User: Which surface of this DUF2442 domain-containing protein from Actinomycetota does the minibinder cover?

Target: MGCMDPLVDVVGFEVIGDHRLRLSFEDGTVGDVAFDDREWRGVFEPLADQRFFAQVRVDPEGGTIVWPKGVDMAPEPLYAEARSHPAPASPAHR

Starting binder: GKEVFTIRFKGLSKKEVLRIRNNIKNFLGFKDPDGLKRLYEFFKKNKDKIEIEKSSKEVLEKLKELSKKYELVSISLKVDKDGNFTLILEFEN

The two are predicted to dock like this:
Amino acid sequence: MGCMDPLVDVVGFEVIGDHRLRLSFEDGTVGDVAFDDREWRGVFEPLADQRFFAQVRVDPEGGTIVWPKGVDMAPEPLYAEARSHPAPASPAHR
Amino acid sequence: GKEVFTIRFKGLSKKEVLRIRNNIKNFLGFKDPDGLKRLYEFFKKNKDKIEIEKSSKEVLEKLKELSKKYELVSISLKVDKDGNFTLILEFEN
Repeated sequence: MGCMDPLVDVVGFEVIGDHRLRLSFEDGTVGDVAFDDREWRGVFEPLADQRFFAQVRVDPEGGTIVWPKGVDMAPEPLYAEARSHPAPASPAHR
Repeated sequence: GKEVFTIRFKGLSKKEVLRIRNNIKNFLGFKDPDGLKRLYEFFKKNKDKIEIEKSSKEVLEKLKELSKKYELVSISLKVDKDGNFTLILEFEN
């Protein structure tokens, strides 16, 4: 499968803890992604610092999250992990 | 040391090139095997659209060689005068 796989863009985020994000996707999926076991190397090295990590934003052009210095990552694993850890949500909390 | 590796694309949209860039980052920066798999499958499927002075196979082999000795420290996206996208990868060890 190449670039032609359906893309589900990230459209929102919340920093929910030390190296933990809640991500919202264009298909309505909301889920939690943990980054605390990562080995931060190369372009990702600044992410080891929670103060830098917390500067995350949505990159609408790339459909993923981005940090200062152009640090970003592929959205496919973010989506898969978010689906595996859905945020607690129900219609009563709207 | 320092290394620079450039990948030129022809016939790909900006969104597609950004998707490649993100998966290159996941493979090189996280050693993400799914990132490697997606990158391999993309380059295999689109090898005629990747126009470096070398083949898509050579691109994949070079990325794997660099990943063994270097850390990726920068990827830049450029648009050339013909409207084609180019990724410029910078490595250090």

Model: It covers a hydrophobic patch around the target's Trp40, Phe44 and Met73, bordered by acidic residues including Asp9, Glu61, Asp72 and Glu76. The binder meets it with helix 1, the following loop, helix 2 and strand 2. All structures and binding effects here are predicted, and none is measured. Each trial alters the template, meaning the best binder so far.

User: What happens with Asn26Trp in helix 1 and Asp32Gly in the loop?

Model: The pair is far inferior by the score. Asn26 packs on the target's Ala74 and hydrogen-bonds to its backbone, while Asp32 only grazes Pro77. The variant has no reliable placement. Tryptophan may be too bulky here, though glycine could also loosen the loop.

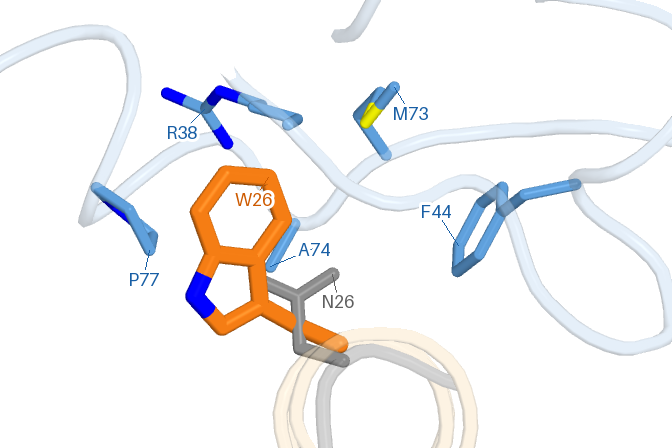
Asn26Trp near the target's Met73 and Ala74, with the old side chain gray, the new one orange and target residues blue. Throughout, dashed lines are the polar contacts of just the one model drawn; some don't hold up in repeat predictions, and the text doesn't count them.

User: And Phe30Gln in the loop, with Glu41Met in helix 2?

Model: By the score, this is inferior. Phe30 rests on the target's Arg38, Trp40, Phe44 and Met73, whereas binder Glu41 has no steady contact. The binding mode becomes uncertain, plausibly because polar glutamine replaces an aromatic ring poorly.

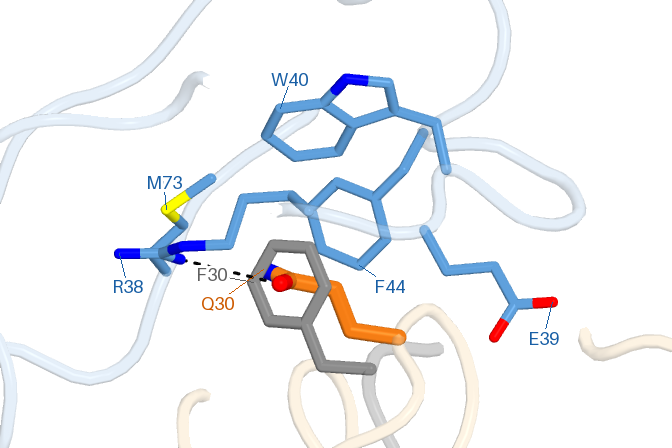
Phe30Gln by the target's Trp40, Phe44 and Met73.

User: What about Glu16Gln and Ile20Gln in helix 1?

Model: They score as far inferior, with no dependable pose. Glu16 merely brushes the target's Met4 and Ile20 has no lasting partner on the target, so the contacts don't explain it.

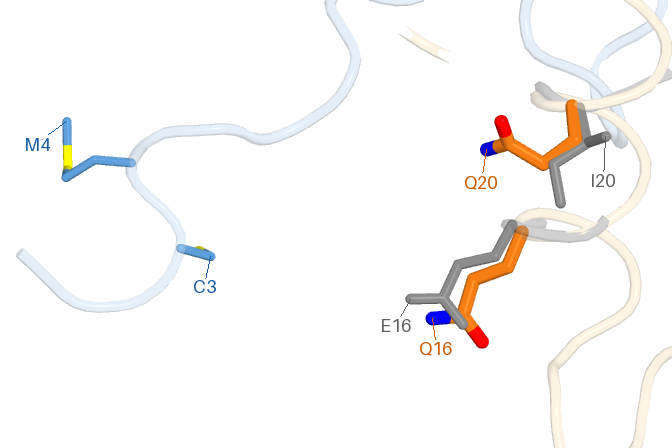
Glu16Gln and Ile20Gln, with the target's Cys3 and Met4.

User: How does Arg38Glu in helix 2 fare?

Model: It is far inferior by the score. The binder's Arg38 lies against the target's Glu76 and Pro77, and the variant finds no convincing position. Repulsion between the new glutamate and Glu76 is a likely cause.

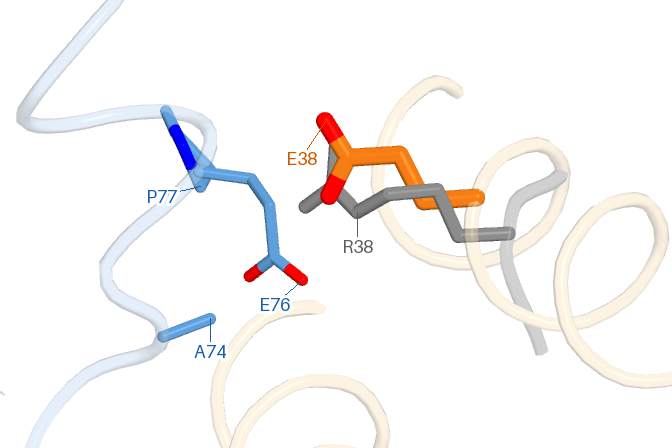
Arg38Glu beside the target's Glu76 and Pro77.

User: What do Arg21His and Asn22Met do in helix 1?

Model: The score rates them inferior. Arg21 forms a salt bridge with the target's Asp72, and Asn22 sits against Met73 and Ala74. The new complex cannot be modelled confidently. Shorter, mostly neutral histidine may miss the bridge, or methionine may fit badly.

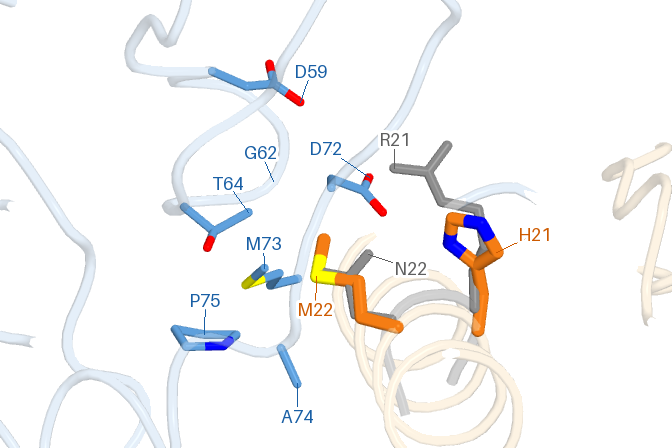
Arg21His and Asn22Met near the target's Asp72, Met73 and Ala74.

User: And Glu71Trp in strand 2?

Model: This is superior by the score and becomes the template. Glu71 both packs and forms a salt bridge with the target's Arg41; tryptophan keeps only the packing. A broad ring against arginine may be worth more than an exposed charge pair.

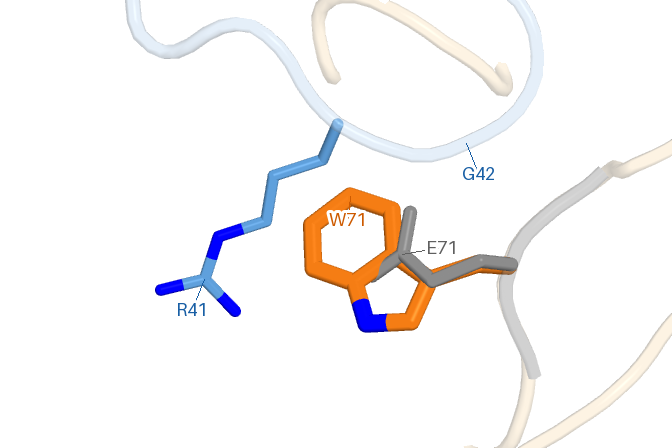
Glu71Trp by the target's Arg41 and Gly42.

User: What about Arg21Lys with Asn22Gln?

Model: The score ranks the pair superior, so both join the template. Lys21 only just reaches the target's Asp72, without arginine's salt bridge. Gln22 stays against Met73 and Ala74 and adds a hydrogen bond to the Gly62 backbone. Its longer reach may explain the gain, but neither change is tested alone.

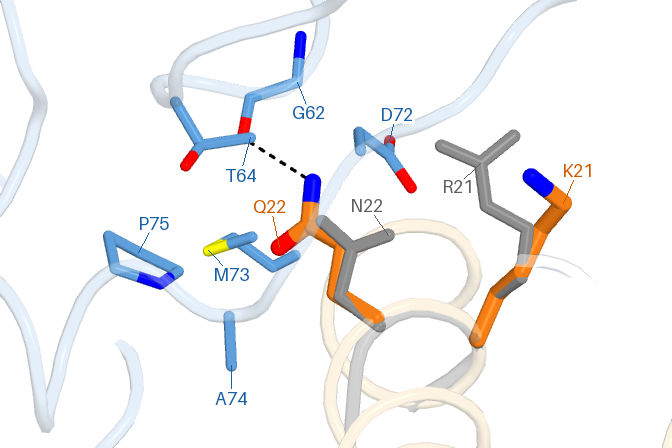
Arg21Lys and Asn22Gln near the target's Gly62, Asp72 and Ala74.

User: How do Arg19Ala and Asn26Pro in helix 1 turn out?

Model: They are far inferior by the score, and the pose is unresolved. In the template, Arg19 bridges the target's Asp9 and Glu76, hydrogen-bonds to the Gly62 backbone and touches Met4 and Pro75. Alanine cannot supply that network. Proline, meanwhile, removes the amide at 26 and may distort the helix.

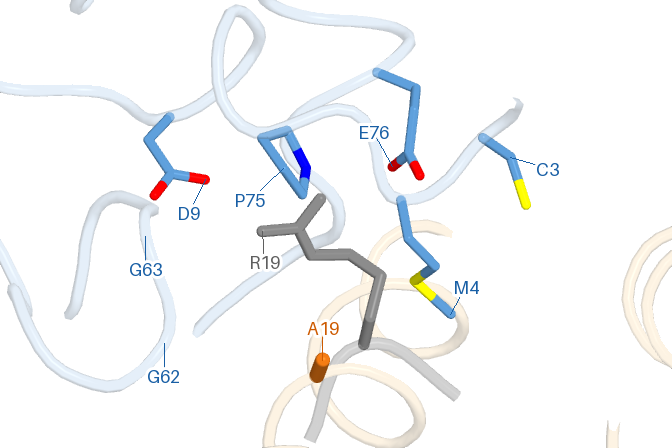
Arg19Ala, overlaid on the earlier design's pose, with the target's Asp9, Gly62 and Glu76.

User: And Leu18Tyr in helix 1 with Arg38Phe?

Model: That combination scores as inferior. Tyr18 extends leucine's packing from the target's Glu61 to Gly62, while Phe38 keeps Glu76 but loses Pro77. Elsewhere, binder Lys21 gains a salt bridge to Asp72, and binder Phe42 leaves Met4. Losing positive charge beside Glu76 may contribute.

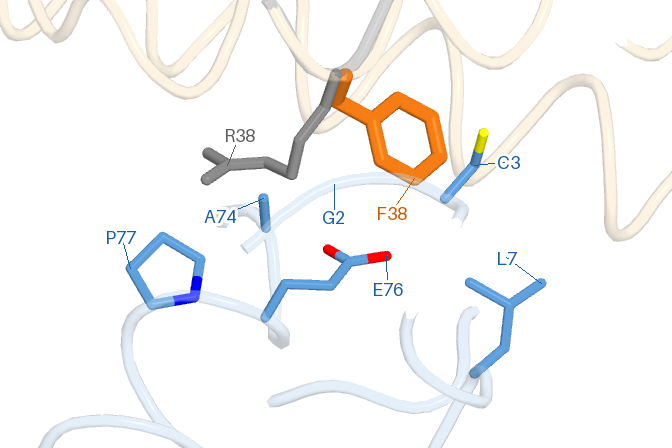
Arg38Phe near the target's Glu76 and Pro77.

User: What comes of Asn23Glu in helix 1 with Phe30Glu?

Model: A far inferior design, by the score, with no trustworthy pose. Asn23 lightly touches the target's Ala74 and Glu76, so glutamate there could be repelled. The other glutamate would put a charge where Phe30 meets the hydrophobic patch. Either could hurt.

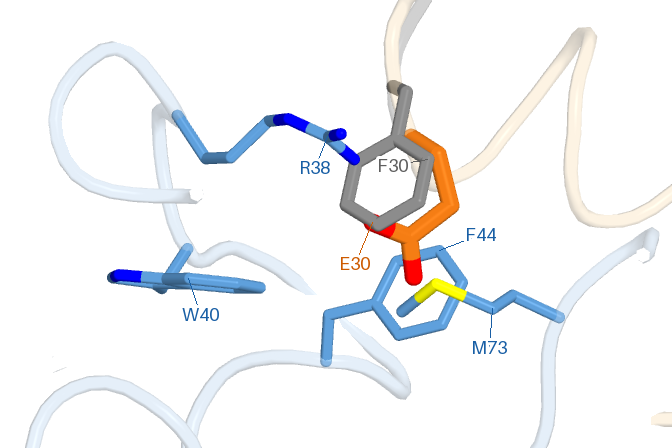
Phe30Glu, overlaid on the earlier design's pose, with the target's Trp40, Phe44 and Met73.

User: What does Leu72Glu in strand 2 do?

Model: The score puts it far below the template. Leu72 packs on the target's Val43, and their backbones share a hydrogen bond. Glutamate keeps neither contact, and gains elsewhere, including a backbone bond from binder Gly29 to Arg41, don't compensate. A nonpolar side chain may hold the strand in place.

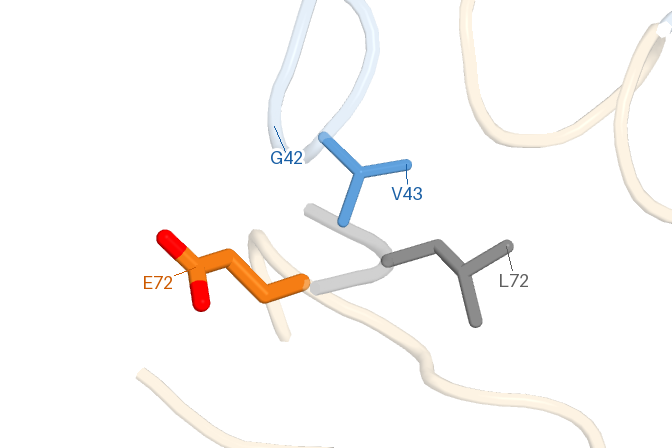
Leu72Glu by the target's Gly42 and Val43.

User: And Lys15Glu with Asn23Met, both in helix 1?

Model: These are far inferior by the score. Lys15 forms a salt bridge with the target's Asp9, while Asn23 is peripheral. The binder's placement becomes doubtful, probably because attraction turns into repulsion, although methionine may share the blame.

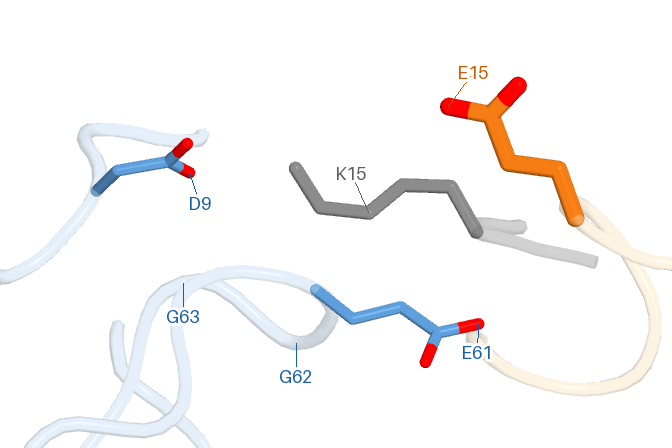
Lys15Glu near the target's Asp9 and Glu61.

User: How about Asp32Leu with Leu72Ile?

Model: By the score, the variant is inferior. Leu32 gives up a faint contact with the target's Pro77. Ile72 retains the backbone bond to Val43 but loses the packing, while binder Asn26 picks up Met73. Shape may therefore matter at 72, though the two changes aren't separated.

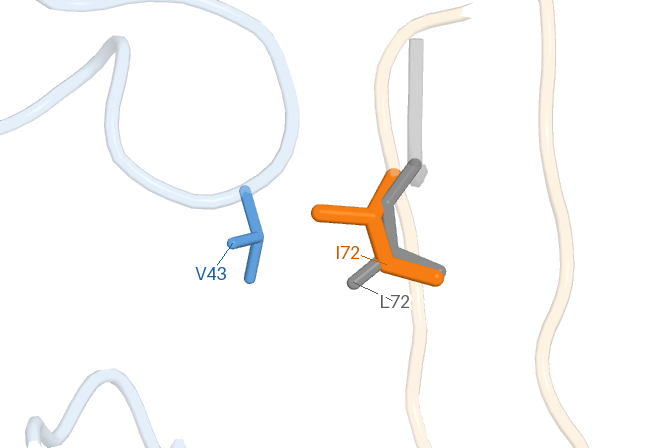
Leu72Ile beside the target's Val43.

User: What about Lys25Leu in helix 1 and Asp34Glu in helix 2?

Model: Together they are far superior by the score and enter the template. Lys25 touches the target's Val43 and Phe44, bonds to the Gly70 backbone and forms a salt bridge with Asp72. Leu25 instead packs on Phe44, Val71 and Asp72, and binder Lys21 takes over both polar interactions. That division of labor plausibly helps. Position 34 has no steady contact either way, but an indirect contribution remains possible.

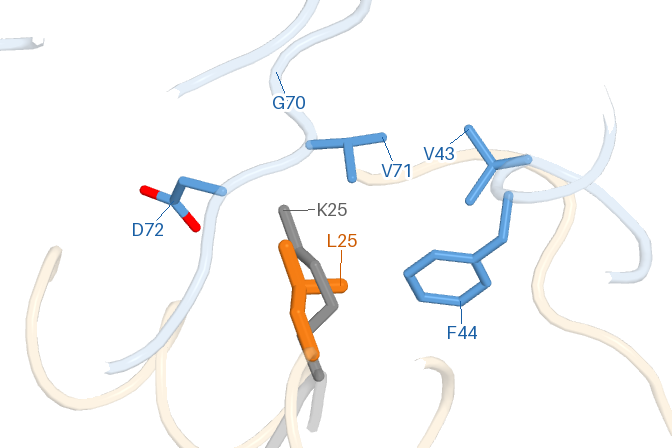
Lys25Leu among the target's Phe44, Val71 and Asp72.

User: And Leu72Lys?

Model: It comes out far inferior by the score. Leu72 now packs on the target's Phe44 as well as Val43; lysine loses both, along with the backbone bond. The pose shifts, bringing binder Lys31 near the like-charged Arg41. Neither charge seems to suit position 72.

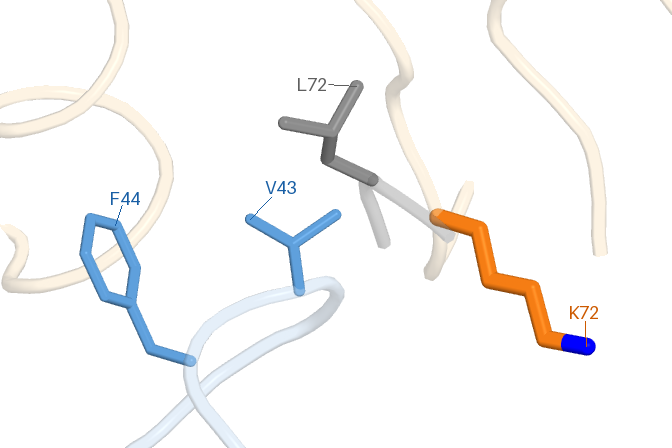
Leu72Lys near the target's Val43 and Phe44.

User: What does Gly29Trp in helix 1 give?

Model: The score marks it as far inferior. The Gly29 backbone hydrogen-bonds to the target's Trp40. Tryptophan trades that for packing across the patch, from Phe35 to Met73. However, binder Phe30 loses Trp40 and Phe44, and binder Leu28 loses Phe44, so the new ring apparently displaces its neighbors.

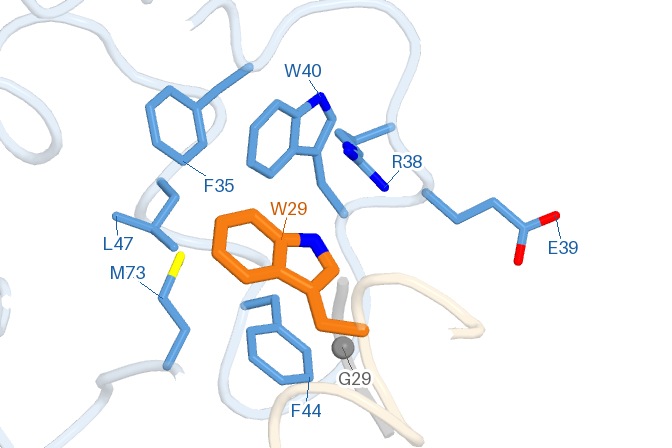
Gly29Trp among the target's Trp40, Phe44 and Met73.

User: How do Leu18Phe and Leu25Gln fare?

Model: They are inferior by the score. Phe18 adds the target's Gly62 to its Glu61 contact. Gln25 keeps Phe44 and hydrogen-bonds to Asp72, but loses Val71, and binder residues 22, 26 and 28 each lose some packing. Polar bonds may not replace leucine's fit, though the ring at 18 could also be responsible.

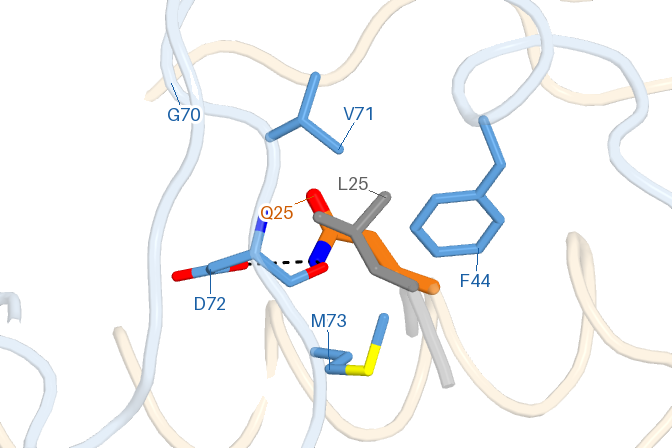
Leu25Gln by the target's Phe44, Val71 and Asp72.

User: Which design is best overall?

Model: The template carrying Arg21Lys, Asn22Gln, Lys25Leu, Asp34Glu and Glu71Trp. It is far superior to the start by the score, and its interface is predicted with confidence.

Final binder: GKEVFTIRFKGLSKKEVLRIKQNILNFLGFKDPEGLKRLYEFFKKNKDKIEIEKSSKEVLEKLKELSKKYWLVSISLKVDKDGNFTLILEFEN

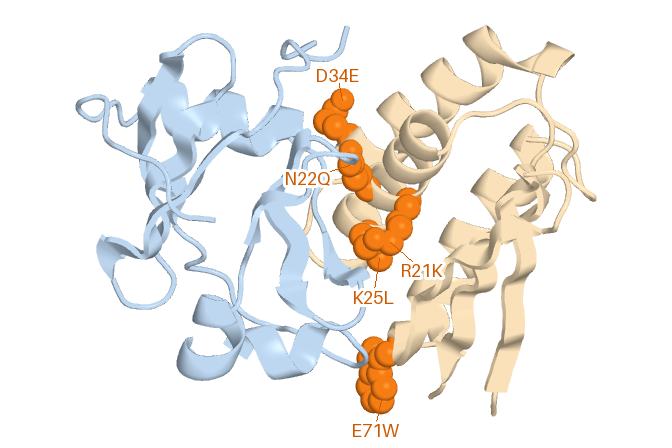
The final complex, with the target pale blue, the binder pale orange and side chains differing from the start as orange spheres.

User: What does this target want from a binder?

Model: The predictions favor a nonpolar center: binder Leu25, Leu28 and Phe30 over the target's Phe44 patch, with Gly29 leaving them room. On the strand, they favor Leu72 against Val43 and Trp71 against Arg41.

Around that center, they favor positive side chains facing the target's acids: Lys14 at Glu61, Lys15 at Asp9, Lys21 at Asp72, Lys31 at Asp37 and Glu39, and Arg19 and Arg38 at Glu76. The amides of Gln22 and Asn26 reach the target's backbone at Gly62 and Ala74.

Single changes argue against glutamate at binder position 38, either charge at 72 and tryptophan at 29. Paired changes suggest, less firmly, avoiding polar residues at 30, glutamine at 25, glutamate at 15, alanine at 19, aromatic rings at 18, and tryptophan or proline at 26.